The binder covers a long stretch of the hydrogenase maturation factor HypA: an exposed strand near the C-terminus, the N-terminal helix beside it, and a neighbouring patch of loops bearing aromatic and aliphatic side chains. It starts with a short strand of its own, followed by a loop and two helices.

Target sequence: MHELSLVCGIIDAACEVMQNNGATQIEEIELEIGLLTGIEWEAFDLAWQTARRNTPLAAASCHIAKKEGRAECLECGRLYSVVSLADVCPECRSYFKNIVSGEELRITALVVK

Starting binder: MKIRIKLTIFSLWILIQVIKQILPFLEHLKKKKKKPTKKEIAYLISLIKKAFEKYKKYKKIVQ

Predicted structure:
Amino acid sequence: MHELSLVCGIIDAACEVMQNNGATQIEEIELEIGLLTGIEWEAFDLAWQTARRNTPLAAASCHIAKKEGRAECLECGRLYSVVSLADVCPECRSYFKNIVSGEELRITALVVK
Amino acid sequence: MKIRIKLTIFSLWILIQVIKQILPFLEHLKKKKKKPTKKEIAYLISLIKKAFEKYKKYKKIVQ
């Protein structure tokens, strides 16, 4: 159940930031999570609600920005939307691309006390 | 107190996701039934390097 592992990583990282700033509770957490990561959102939600119990995040508001997949073609430079890592450039049909969004897994803000 | 950060979560899950970027390209190369070009090999190497850089960051966090 890999969503649980991710959720535990988020909680551990958030708690470390909280502690390093001399706080003991987290009121809000903001996340960016890319859609190309392939997260099953129902599983994520269940893991989140379960794992945050008995942590400083137990009552925190959680705000998730779900980031769509976007790529830059390495042959022609076209910026295009991707839903699969196998997608090709709509202009030149090249597989060669740099993923510019959709792989995010990060904490962008905490509100602590 | 609001703390604005850009803290990437590096877990085994992240490493697996980077490896999944390689698999569709390998499948494409197999379907061609032709030798990979120098460009395709260089691109594959760049994907492997990306995965290795993510692994290095993951290892740093867990130490």

All structures and binding verdicts here come from computation, not experiment. Substitutions always refer to the binder, and each mutant is compared with the parent sequence, meaning the best design so far.

## Mutant 1

The substitutions are I3W, L7V, T8W and F25W. Binder Ile3 rests against target Val17, Asn21 and Val112, Leu7 pairs with target Ile107, Thr8 grazes target Leu105 and Arg106, and Phe25 meets target Tyr95 and Phe96.

The mutant ranks worse and cannot be placed reliably. Three tryptophans may be too bulky, but no single culprit can be identified.

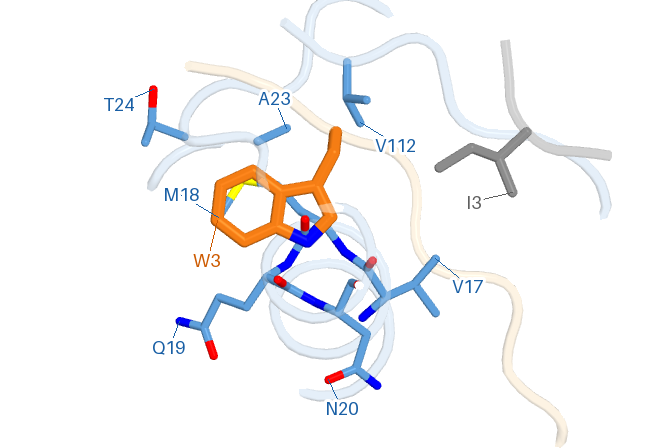
I3W overlaid on the parent pose near target Val17 and Val112, with the old side chain gray, the new one orange and target residues blue. These views use one predicted model apiece and draw its polar contacts as dashes; the discussion ignores those that don't recur across predictions.

## Mutant 2

T8N and I9L alter the binder's loop. Thr8 has little contact, while Ile9 lies among target Gly9, Ile10, Leu105 and Ile107.

Binding is predicted to weaken. Both new side chains reach target Arg106, but Leu9 leaves target Gly9, so leucine may fit this spot less closely.

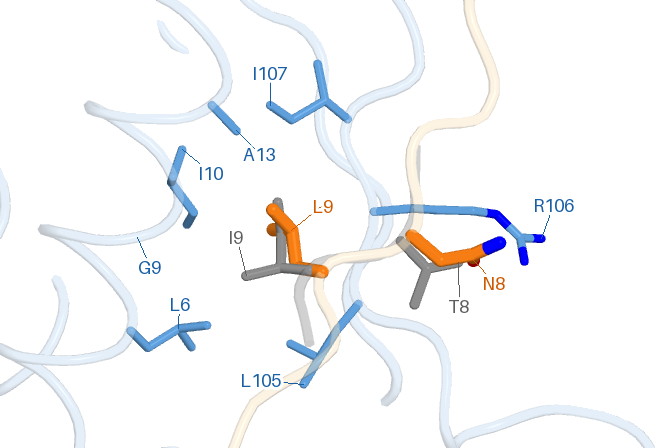
I9L and T8N beside target Gly9, Ile10, Leu105, Arg106 and Ile107.

## Mutant 3

I9F changes the same isoleucine, and K39R replaces a lysine that salt-bridges target Glu75 and touches target Phe96.

This pair ranks worse. Arg39 keeps both contacts, whereas Phe9 trades target Gly9 and Ile107 for Leu6, suggesting that the ring sits awkwardly.

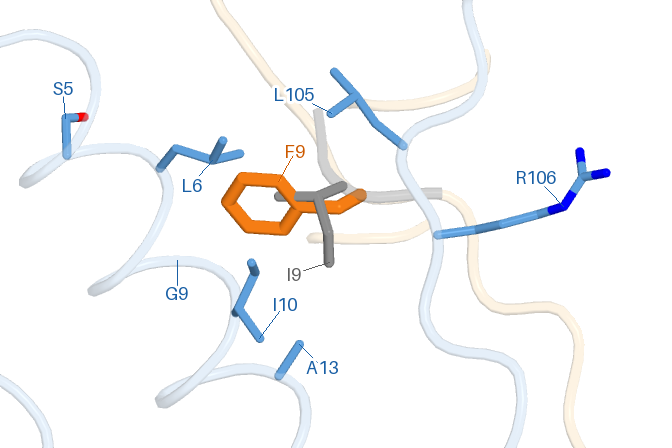
I9F among target Leu6, Gly9, Ile10 and Leu105.

## Mutant 4

I14E and Q21E put acids on the binder's first helix, where Ile14 touches target Leu105 and Gln21 touches target Leu85.

The mutant ranks better and becomes the parent sequence. Glu14 has no consistent partner, but Glu21 adds target Ile99 and Glu103, and binder Phe10 settles against target Leu6 and Gly9. The extra packing may outweigh the like charges of Glu21 and Glu103, though neither substitution is tested alone.

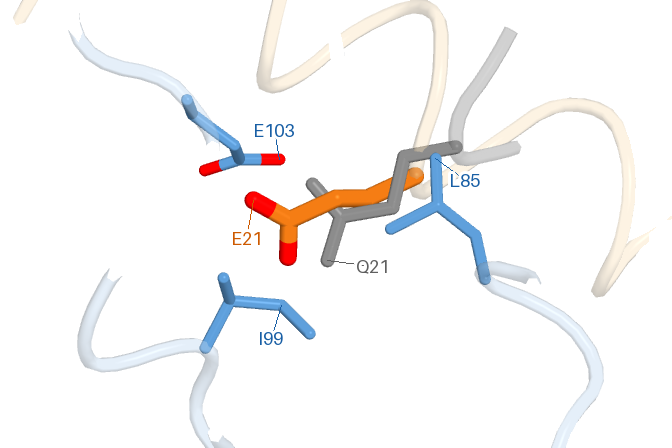
Q21E beside target Leu85, Ile99 and Glu103.

## Mutant 5

Next come Q17E, E21Y, K39L and Y43I. Binder Gln17 and Glu21 both touch target Glu103, and Lys39 pairs with target Glu75. Tyr43 lies against target Leu74, Tyr95 and Phe96 and hydrogen-bonds to the target's Lys97 backbone.

Predicted binding weakens sharply, leaving no trustworthy pose. Removing both the salt bridge and the tyrosine plausibly unseats the binder's second helix.

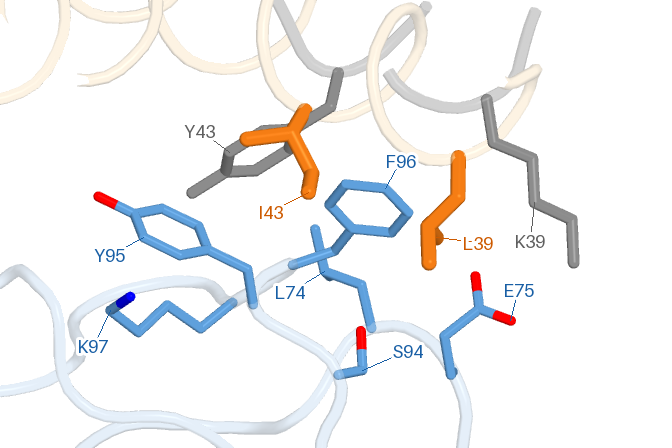
Y43I and K39L overlaid on the parent pose near target Leu74, Glu75, Tyr95, Phe96 and Lys97.

## Mutant 6

K6E reverses a charge beside target Arg106, and I9L again replaces the isoleucine between the target's helix and strand.

The result ranks worse. Glu6 only brushes Arg106, forming no salt bridge, and Leu9 retains just target Ile107. Lost packing probably outweighs any relief of repulsion.

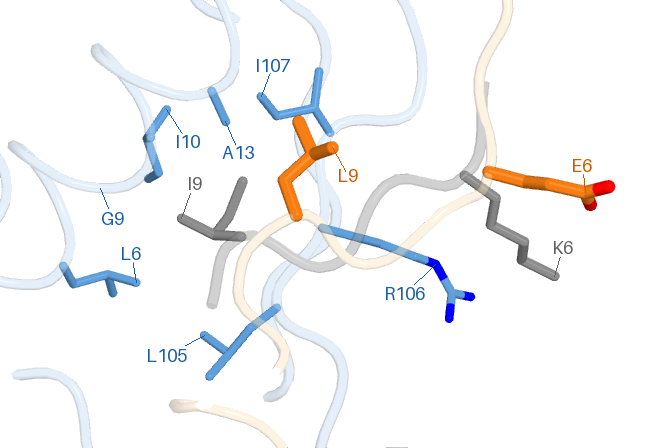
I9L and K6E near target Gly9, Ile10, Arg106 and Ile107.

## Mutant 7

E40R and K50F change the binder's second helix, where Glu40 leans on target Phe96 and Lys50 skims target Asn98.

This mutant ranks far worse, and its placement is uncertain. Those modest original contacts don't explain so large a drop.

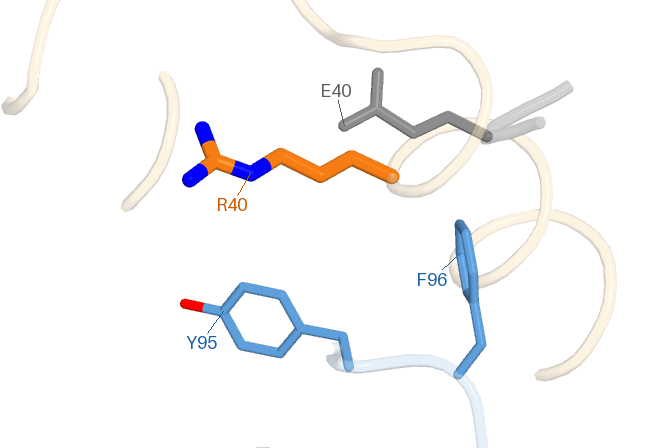
E40R near target Tyr95 and Phe96.

## Mutant 8

I9V shortens the loop isoleucine, and E21F puts a ring where glutamate meets target Leu85, Ile99 and Glu103.

Binding is predicted to weaken greatly. Val9 loses target Leu105 and Arg106, Phe21 loses Glu103, and binder Phe10 lets go of the target. A loosened loop seems to cost more than removing like charges gains.

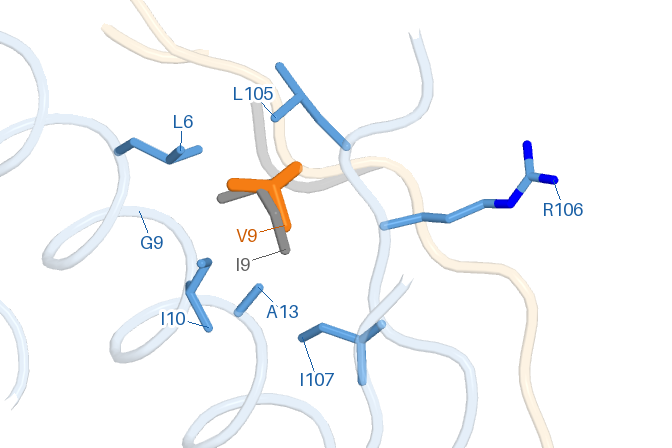
I9V among target Gly9, Ile10, Leu105 and Ile107.

## Mutant 9

This mutant carries K6R, L7Y, E40P and Y43K. Binder Lys6 and Leu7 face target Arg106 and Ile107 respectively, while Glu40 and Tyr43 share target Phe96.

It ranks far worse. Arg6 keeps the unfavorable charge, Tyr7 turns toward target Ala13, and Pro40 still touches Phe96. Lys43 hydrogen-bonds to target Asn98 but abandons Tyr95 and Phe96. That lost aromatic packing may contribute, as may binder Phe10 detaching.

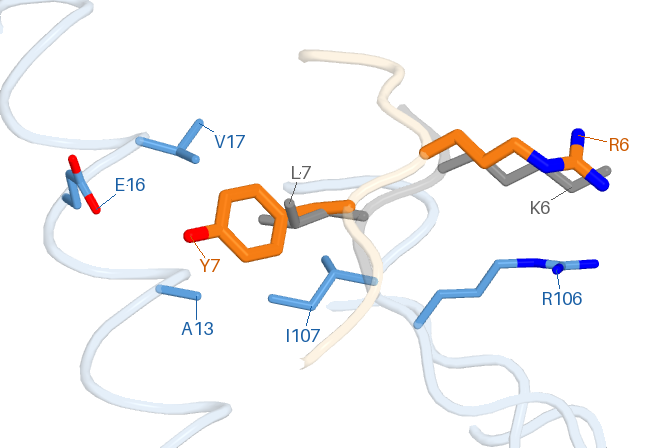
L7Y and K6R near target Ala13, Arg106 and Ile107.

## Mutant 10

Here the substitutions are I3L, K6Q, F10L and E40P. The original side chains touch, respectively, the target's Val17 and Val112 region, Arg106, the Leu6 and Leu105 region, and Phe96.

Predicted binding falls steeply, and no dependable pose emerges. Reshaped hydrophobic contacts or a proline straining the helix could be responsible.

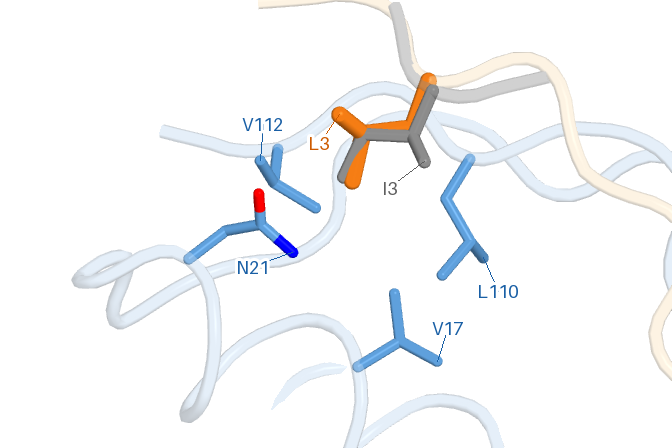
I3L near target Val17, Asn21, Leu110 and Val112.

## Mutant 11

K2S and H28Y now accompany T8N and I9L. Binder Lys2 salt-bridges target Glu30, His28 touches target Tyr95, Thr8 grazes target Arg106, and Ile9 spans target Gly9 to Ile107.

The combination is predicted to strengthen binding, and all four substitutions carry forward. The binder's strand slides by two residues: Ile3 replaces Met1 opposite target Val112, and Arg4 takes over target Glu30. Ser2 hydrogen-bonds to target Glu27, Asn8 to target Arg106, and Leu9 to the target's Ile107 backbone, while Tyr28 stays on Tyr95. The new register may explain why the loop substitutions from mutant 2 fare differently here.

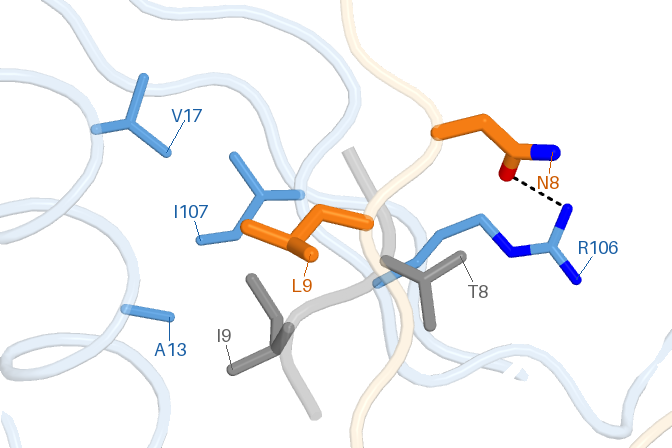
I9L and T8N near target Ala13, Val17, Arg106 and Ile107, with the old binder overlaid on the new pose.

## Mutant 12

Q17M replaces a glutamine that hydrogen-bonds to the target's Leu36 backbone and touches its Thr37 and Glu103. K57E changes a residue with no regular target contact.

The mutant ranks better, making it the parent sequence. Met17 nestles against all three target residues, and binder Lys50 swaps its Glu103 salt bridge for hydrogen bonds to target Asn98 and Ile99. Flexible, nonpolar methionine plausibly suits the site, though Glu57, still unengaged, could help indirectly.

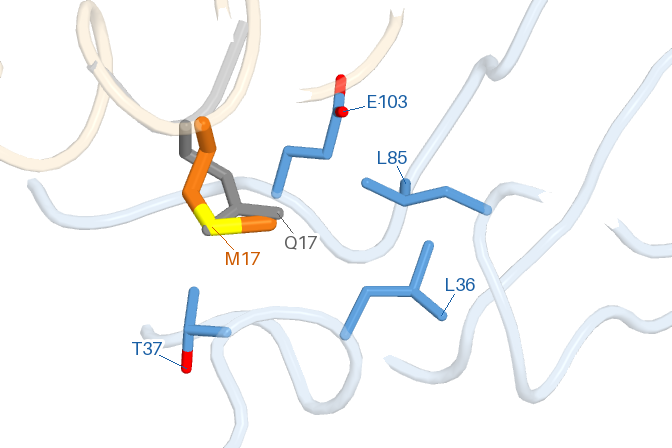
Q17M among target Leu36, Thr37, Leu85 and Glu103.

## Mutant 13

I3K changes a residue that now holds target Val112 through its backbone, and E40D shortens the acid on target Phe96.

The ranking is essentially unchanged, so the parent sequence stays. Lys3 keeps the backbone pairing and hydrogen-bonds to target Asn21, while Asp40 largely withdraws from Phe96. Either both positions tolerate these changes or the effects cancel.

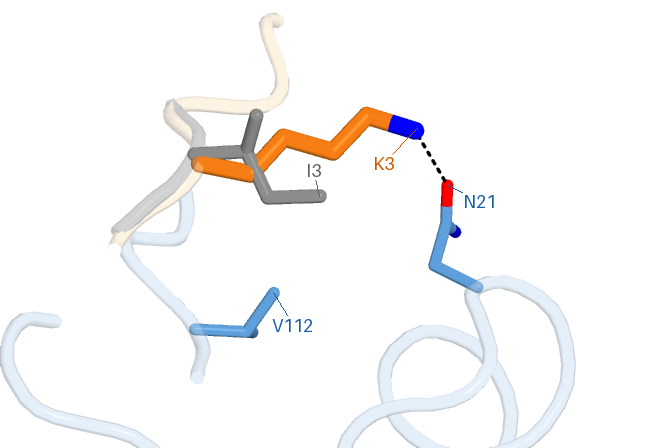
I3K beside target Asn21 and Val112.

## Mutant 14

M17F and E21A replace the methionine on target Leu36, Thr37 and Glu103 and the glutamate on target Ile99 and Glu103.

A large loss of binding is predicted. Phe17 swings toward target His2 and Leu105, keeping Thr37, and Ala21 reaches only target Leu85. Binder Lys50 also loses its hydrogen bonds to target Asn98 and Ile99. A rigid ring and a methyl group apparently fill this surface poorly.

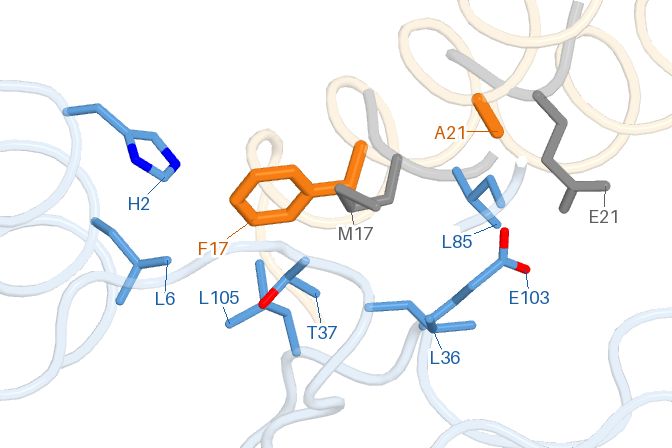
M17F and E21A near target His2, Leu36, Thr37, Leu85, Glu103 and Leu105.

## Mutant 15

Y43I replaces the tyrosine bound to target Leu74, Tyr95, Phe96 and Lys97, and K54R changes a lysine near target Arg106.

This one ranks far worse. Ile43 keeps only Leu74, and Arg54 leaves the like charges in place. Losing the ring and its hydroxyl is the likelier cause, consistent with mutants 5 and 9.

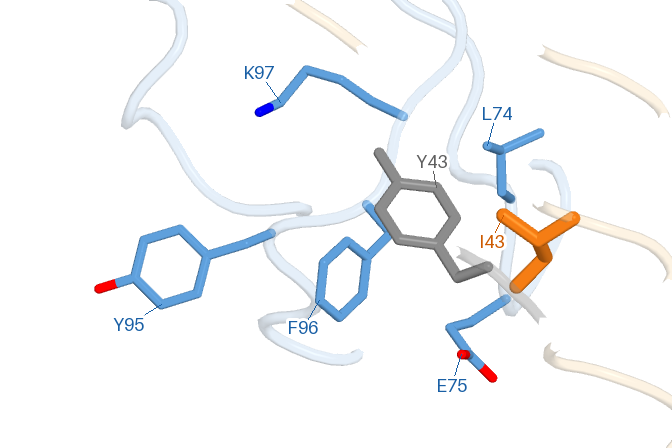
Y43I near target Leu74, Tyr95, Phe96 and Lys97.

## Mutant 16

The substitutions are L7H, N8E, P24I and Y28W. Binder Leu7 lies against target Val17 and Ile107 through Leu110, Asn8 hydrogen-bonds to target Arg106, Pro24 touches target Leu85 and Ala86, and Tyr28 touches target Tyr95.

Binding is predicted to weaken. Ile24 and Trp28 keep their partners and Glu8 salt-bridges Arg106, but His7 retains only its backbone pairing with target Thr108. The lost hydrophobic packing probably outweighs the new charge pair.

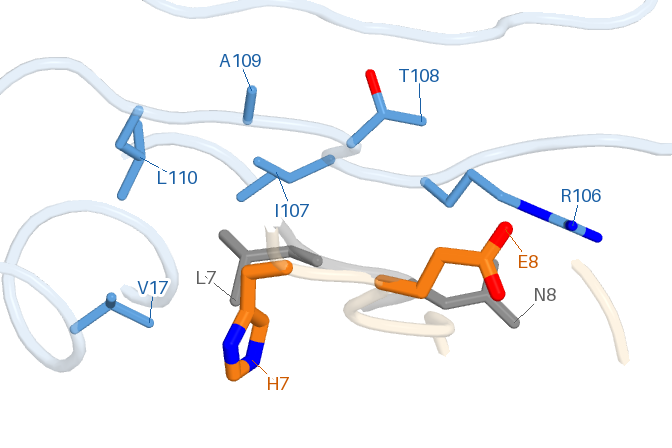
L7H and N8E beside target Val17 and Arg106 through Leu110.

## What this target wants

The best design is mutant 12, which ranks far better than the start and has a confidently predicted interface. It carries K2S, T8N, I9L, I14E, Q17M, Q21E, H28Y and K57E.

Final binder: MSIRIKLNLFSLWELIMVIKEILPFLEYLKKKKKKPTKKEIAYLISLIKKAFEKYKEYKKIVQ

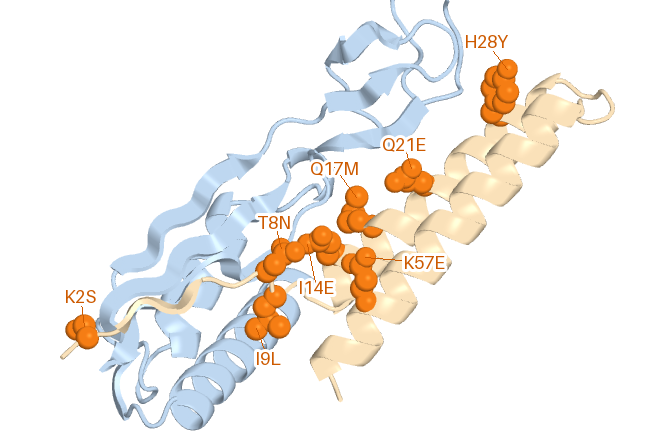
The final complex, with the target pale blue, the binder pale orange and the substituted side chains as orange spheres.

The predictions favor a binder strand paired along target Leu105 to Val112, with aliphatic side chains at binder positions 5, 7 and 9 facing target Val17, Ile107 and their neighbours. Polar partners flank it: binder Arg4 for target Glu30, and binder Asn8 and Glu14 for target Arg106.

On the helices, they favor long, flexible side chains at binder positions 17 and 21, with methionine against target Leu36 and glutamate against target Ile99. Binder Phe25, Tyr28 and especially Tyr43 supply rings for the target's Tyr95 and Phe96 patch, beside the salt bridge from binder Lys39 to target Glu75.

The predictions disfavor replacing binder Tyr43, putting rings at positions 7, 9, 17 or 21, and giving up packing for a better-looking charge pair. These lessons come from combined substitutions, and a residue's value can change when the strand shifts register.